# A minibinder against a Mariniphaga cofactor biosynthesis domain

The target was the dinitrogenase iron-molybdenum cofactor biosynthesis domain-containing protein from Mariniphaga sp.

Target sequence: MKKIAIPVIEGKLSQYFGQCSHYLIYEIEGDEIVKTELEIPVSYDLSEIPEWAAKQGITDIITYKIDQQIISKFINNKINLFIGVPFDTPQNLIDDYLNGRLISDEKIIKEITELVK

Starting binder sequence: PSPIARGRRRQYLLIMRILAEKLGEEYEEMVEEVEEMVEEIEDDDEEEEVLQKYFLIIFNAFIALNQ

Modelled complex:
């Protein structure tokens, strides 16, 4: 079973993780969406979101940009991140996920993972 | 493997390759070995555990280097 959270603002994917009005959460069994939930952010402190997501049973986050420190917390909670996906509706993004078409953007990953001195 | 599992495999390997290039030859060889291992795994959950394990190793090595 997979449970995917998408941070949404104005009906589309948020451009920066944490800057959203809500999360849409899709529960998937096999290849079907079996439940959709809307959750208001539980904290304005982004460092608290990865643990909340783990407690919710979230397995995947679909987002555009996100701080490396927050990425680390998601990864330590065994939550997969799709990073730098197109700015699209949640429905189109979840359809891409279900069909294995969703992939992180290589340029954005390289930008986020540039070595800092 | 399911479409979801194939997409997750592709995504993990892409990020691991990007990080391994920054870390050096030892980690690039590790990613190649992971890719070979997952090609032989039929169970989606077992494949995911392998991907997550090596992704965490590589990511933590990158974080240590980046500091």
């Amino acid at each position: 079973m997979k449970k995917i959270a998408i941070p949404v603002i104005e009906g589309k994917l948020s451009q920066y993780f944490g800057q959203c009005s809500h999360y849409l959460i899709y529960e998937i069994e096999g290849d079907e969406i079996v439940k959709t939930e809307l959750e208001i952010p539980v904290s304005y402190d982004l460092s608290e979101i990865p643990e909340w997501a783990a407690k919710q049973g979230i397995t995947d986050i679909i987002t555009y940009k996100i701080d490396q420190q927050i990425i680390s917390k998601f990864i330590n909670n065994k939550i997969n991140l799709f990073i730098g996906v197109p700015f699209d509706t949640p429905q189109n993004l979840i359809d891409d996920y279900l069909n294995g078409r969703l992939i992180s953007d290589e340029k954005i990953i390289k930008e986020i993972t540039e070595l800092v001195k | 493997p399911s479409p979801i599992a194939r997409g997750r495999r592709r995504q993990y390997l892409l990020i691991m390759r990007i990080l391994a290039e920054k870390l050096g030859e030892e980690y690039e060889e590790m990613v190649e070995e992971v890719e070979e291992m997952v090609e032989e795994i039929e169970d989606d959950d077992e494949e995911e555990e392998v991907l997550q394990k090596y992704f965490l190793i590589i990511f933590n090595a990158f974080i240590a280097l980046n500091q």

All structures and effects on binding described here came from computational prediction, not from measurement at the bench.

## Along binder helices 1 and 3

The first step swapped K22R and F62L together, and computed binding stayed level with the parent, meaning the best design so far. R22 kept the lysine's hydrogen bond to the backbone of target T113 and also bonded to that residue's side chain and the K110 backbone. In helix 3, the smaller L62 still touched target T113 but no longer L115. Gain and loss may have cancelled, and the parent was retained.

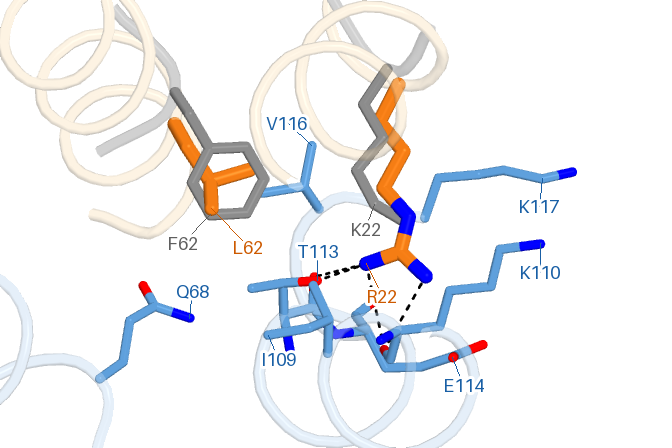
K22R and F62L near target Q68, K110 and T113, with old side chains in gray, new ones in orange and target residues in blue. Only one of the repeated predictions is pictured each time, with dashes for its possible hydrogen bonds; the description keeps to bonds found in a majority of the models.

Q11R, in helix 1, was predicted to be harmless. The glutamine had hydrogen-bonded to target N80, L81 and S104, whereas arginine bonded only to S104 and stayed against F82. Binder Y12, E48 and Q52 took up bonds to target N80, perhaps compensating. The parent kept Q11.

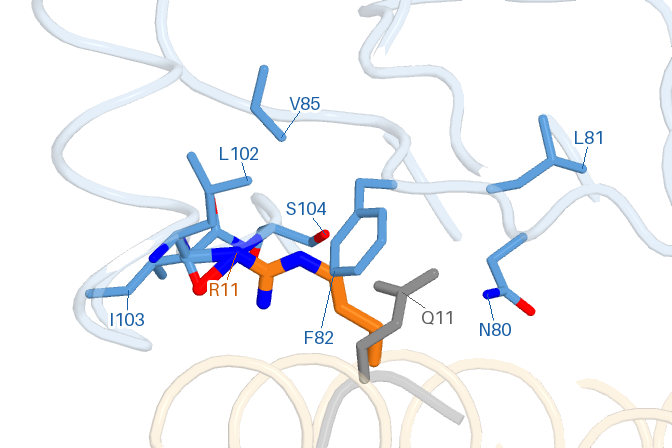
Q11R beside target N80, L81, F82 and S104.

With L14E and L19F, both in helix 1, the design ranked worse and was dropped. L14 had rested against target I103 and E106, but E14 touched only I103, plausibly because like charges repel. F19 added target I109 to its T113 contact, while binder K22 lost hold of T113. Either swap could have been responsible.

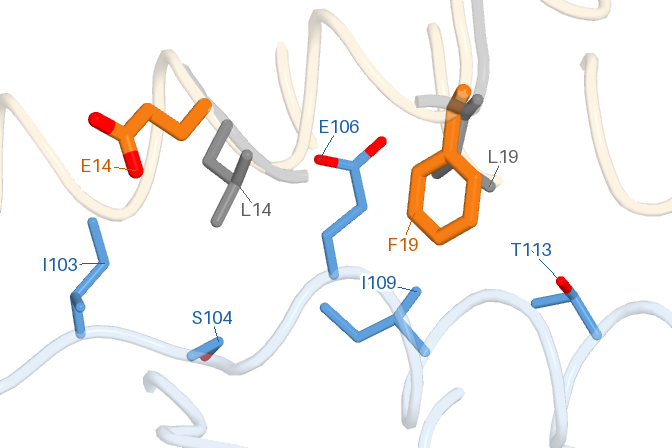
L14E and L19F facing target I103, E106, I109 and T113.

L19V left computed binding about where it was, and was not kept. The shorter valine only grazed target T113, which leucine had leaned on, and binder K22 added hydrogen bonds to target K110 and T113. Close contact from position 19 thus seemed dispensable.

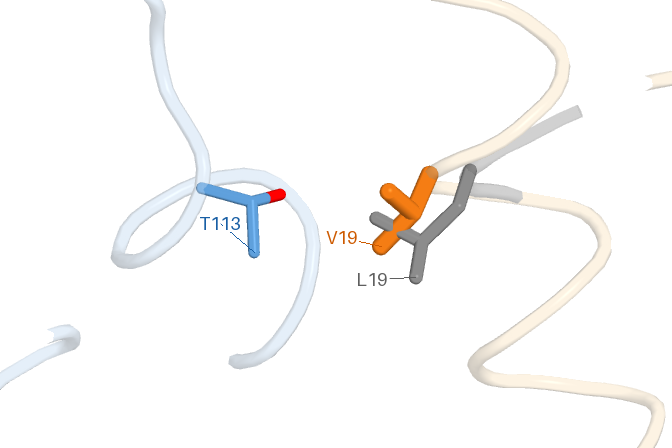
L19V next to target T113.

Near the end of helix 3, N66E made no real difference to the prediction. Glutamate preserved the hydrogen bond to target Q68 and the contact with L115. Having no side-chain hydrogen to donate, it gave up the asparagine's bond to the V116 backbone, apparently at little cost. N66 stayed.

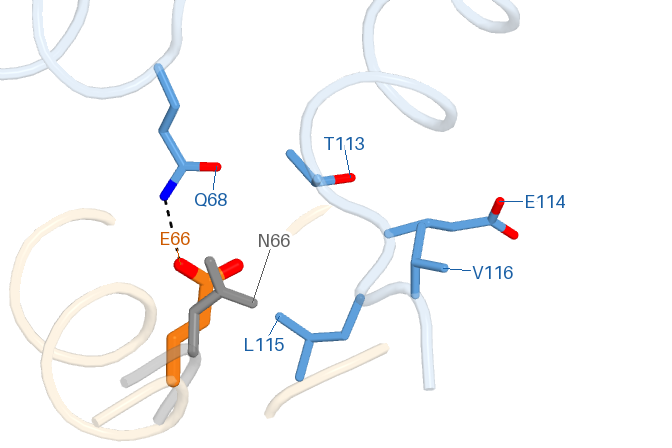
N66E among target Q68, L115 and V116.

The next step paired I4L with E48D and came out even with the parent. Early in helix 1, I4 had touched target Y97 and L98, while L4 touched Y97 and K2. In helix 3, the shorter D48 still formed a salt bridge with target K2, so either acid could reach it. Neither swap was carried forward.

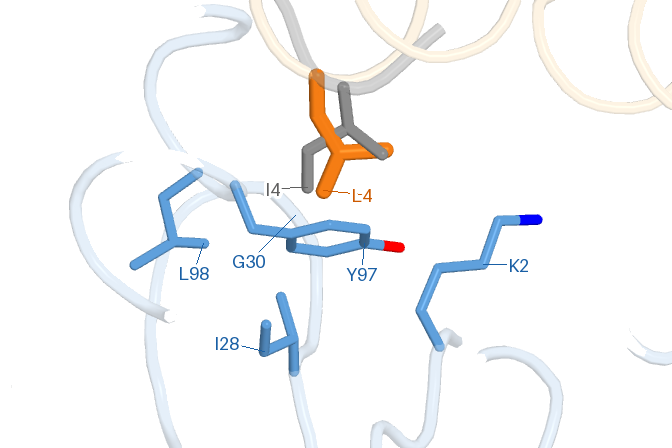
I4L near target K2, Y97 and L98.

## Helix 1 and the target's C-terminal stretch

L14M was predicted to bind better and became the parent. Methionine kept the leucine's contacts with target I103 and E106 and also reached S104. An unbranched, flexible chain may have fitted this partly polar surface more easily, even though binder I18 drew away from target E106 and K22 lost its hydrogen bond to T113.

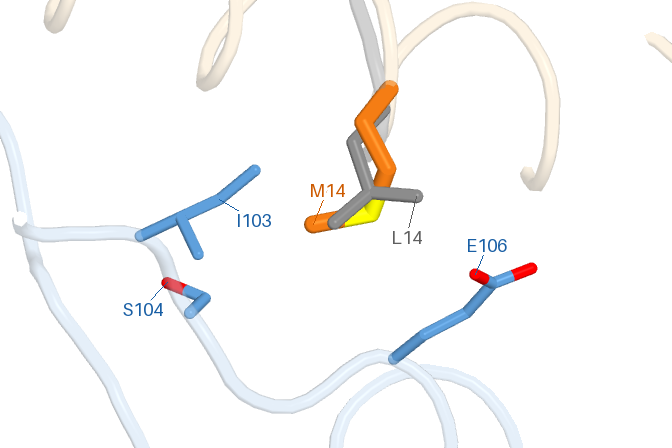
L14M against target I103, S104 and E106.

P3N and I15Y together came out behind in the prediction and were discarded. N3 touched target N99 as proline had. Y15 retained the isoleucine's contact with target I109 and added hydrogen bonds to S104 and the L81 backbone. These contacts did not explain the decline. Fitting in a large ring or replacing the rigid proline might have carried a cost.

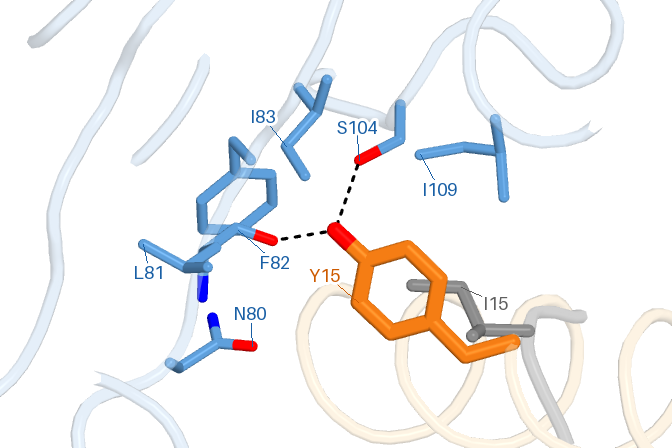
I15Y near target L81, S104 and I109.

Computed binding went up with M14Q, which became the new parent. Methionine had lain against target I103, S104 and E106, yet glutamine only brushed S104, E106 and I109. Elsewhere, binder R10 moved a backbone hydrogen bond from target R101 to L102, Y12 bonded to N80, and K22 regained its bond to T113. A flexible, neutral amide may have suited the polar surroundings and let the helix settle differently.

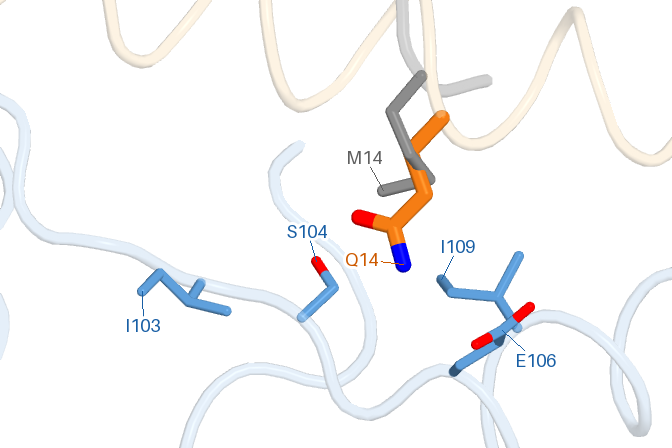
M14Q beside target I103, S104, E106 and I109.

Swapping R10M and I18W made the design rank far worse, so the parent stood. R10 had hydrogen-bonded to the backbone of target G100 and L102, which a methionine side chain could not replicate; M10 simply touched I103. W18 traded the isoleucine's contact with target I109 for E106 and T113, bonding to E106, while binder L19 and K22 came off T113. Lost backbone bonds and crowding by the indole were both plausible causes.

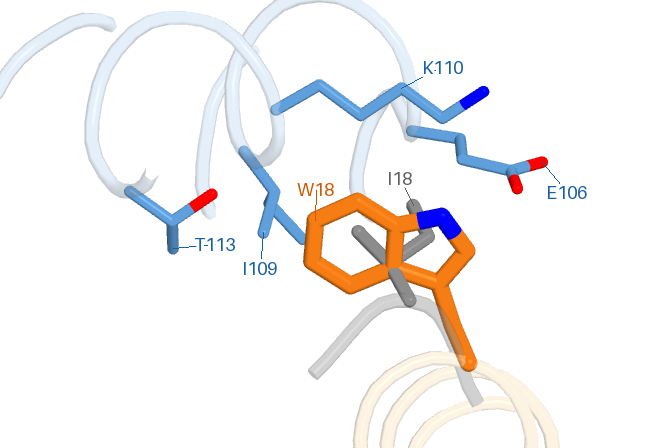
I18W among target E106, I109, K110 and T113.

## The start of helix 1 and the area around target N80

G7A was predicted to be harmful and was not adopted at this step. Glycine had hardly reached target F82 and G100, whereas the alanine methyl sat against G100. Binder Q11 gained a bond to the target I83 backbone, and I18 shifted from K110 to T113. The methyl may have nudged the helix, but the contacts gave no clear reason for the loss.

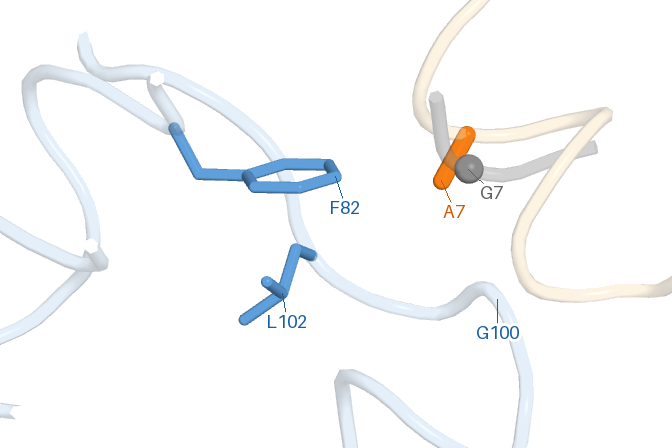
G7A near target F82, G100 and L102.

In helix 3, Q52R ranked alongside the parent without replacing it. Arginine kept the hydrogen bond to target N80 and the contact with K78, but exchanged the glutamine's bond to the K78 backbone for contact with I75. Both long polar side chains seemed acceptable here.

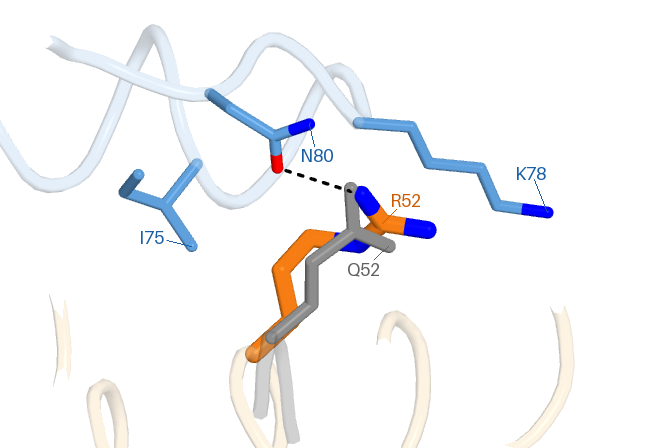
Q52R beside target I75, K78 and N80.

Computed binding went down with I4F, and I4 remained. The ring left target L98 and touched K2 and Y97. Leucine had made the same exchange in an earlier pair without a net penalty, so the ring's bulk or shape was a likelier cause than the lost L98 contact alone.

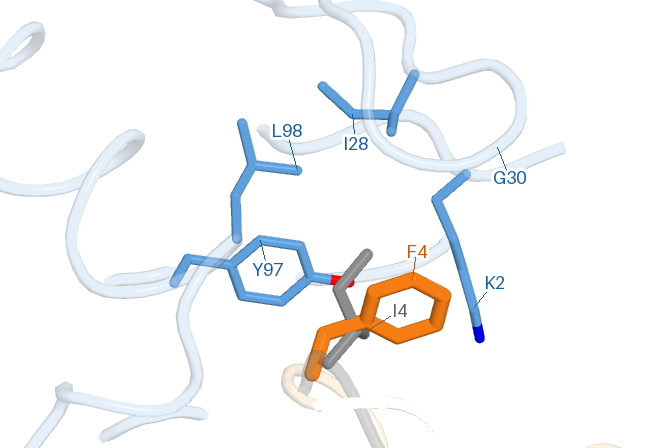
I4F near target K2, Y97 and L98.

R8N, in helix 1, proved neutral in the prediction and was set aside. R8 had touched target N80 while holding its positive charge close to K2. Asparagine removed that like-charge pairing but only skimmed N80 and F82, so any relief may have been offset by lost contact.

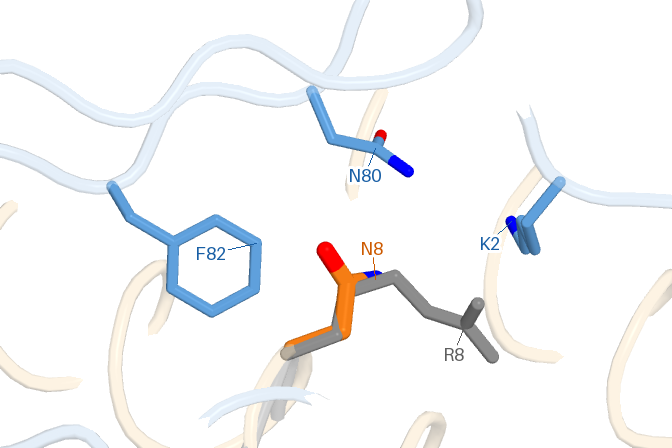
R8N facing target K2, N80 and F82.

## Binder positions 14, 7 and 62

Q14Y was predicted to bind far worse and was rejected. Tyrosine pressed against target I103 and E106, where glutamine had made only light contact with the surface. Binder Y12 lost its hydrogen bond to target N80, and L19 left T113. The rigid ring probably disturbed the seating of helix 1, undoing part of the arrangement that had come with Q14.

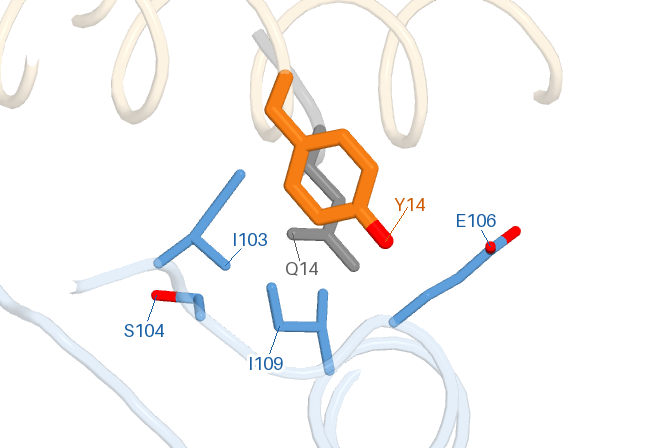
Q14Y against target I103, S104, E106 and I109.

G7A combined with F62L came out ahead in the prediction, and both swaps were kept. A7 again sat against target G100, and binder Q11 bonded to the L81 and I83 backbones. L62 gave up the phenylalanine's contact with target Q68 but held T113 and L115. Because G7A alone had ranked worse on this same parent, F62L made the difference when A7 was present. It had brought no gain alongside K22R, so its benefit seemed to depend on context, perhaps by making room for a shifted helix 1.

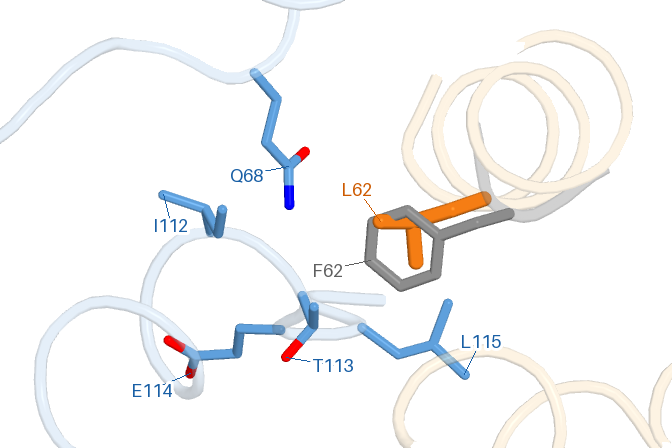
F62L among target Q68, T113 and L115.

This design was the best overall. It carried G7A, L14Q and F62L, ranked far better than the start, and had a confidently predicted interface.

Final binder sequence: PSPIARARRRQYLQIMRILAEKLGEEYEEMVEEVEEMVEEIEDDDEEEEVLQKYFLIIFNALIALNQ

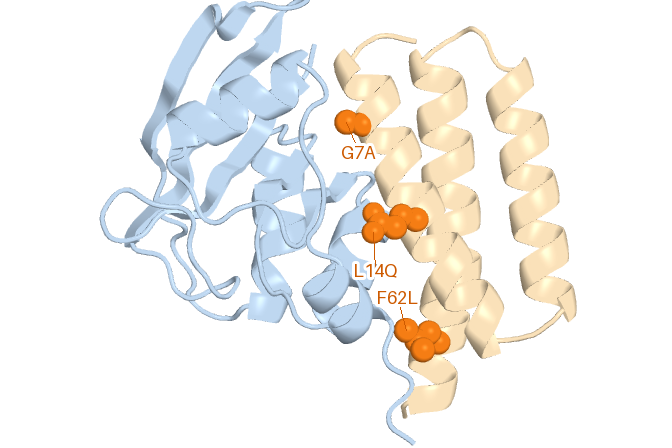
The final complex, with the target in pale blue, the binder in pale orange and side chains that differ from the start as orange spheres.

## What this target wants from a binder

Along helix 1, the predictions favored nonpolar side chains of moderate size: binder I4 against target Y97 and L98, I15 against I109, and I18 and L19 against T113. Hydrogen-bond donors complemented them, with binder R10 reaching the target backbone at G100 and L102, Q11 at L81 and I83, and K22 at T113. Position 14 did best with a flexible, uncharged side chain, glutamine ahead of methionine and methionine ahead of leucine.

In the modelled helix 3, binder F55, L56, F59 and I63 covered the target helix from Q68 to N76, although no swap tested them. An acid at binder position 48 paired with target K2, and polar residues at 52 and 66 bonded to N80 and Q68. Leucine at 62, against target T113 and L115, was favored together with alanine at 7.

The predictions argued against adding aromatic bulk to helix 1. Every design with a new ring there ranked worse, though only the swaps at positions 4 and 14 were tested alone. Alanine at 7 was disfavored while F62 remained, and an acid at 14 or the loss of R10 stayed suspect without being isolated. Extra contacts did not by themselves mean better computed binding.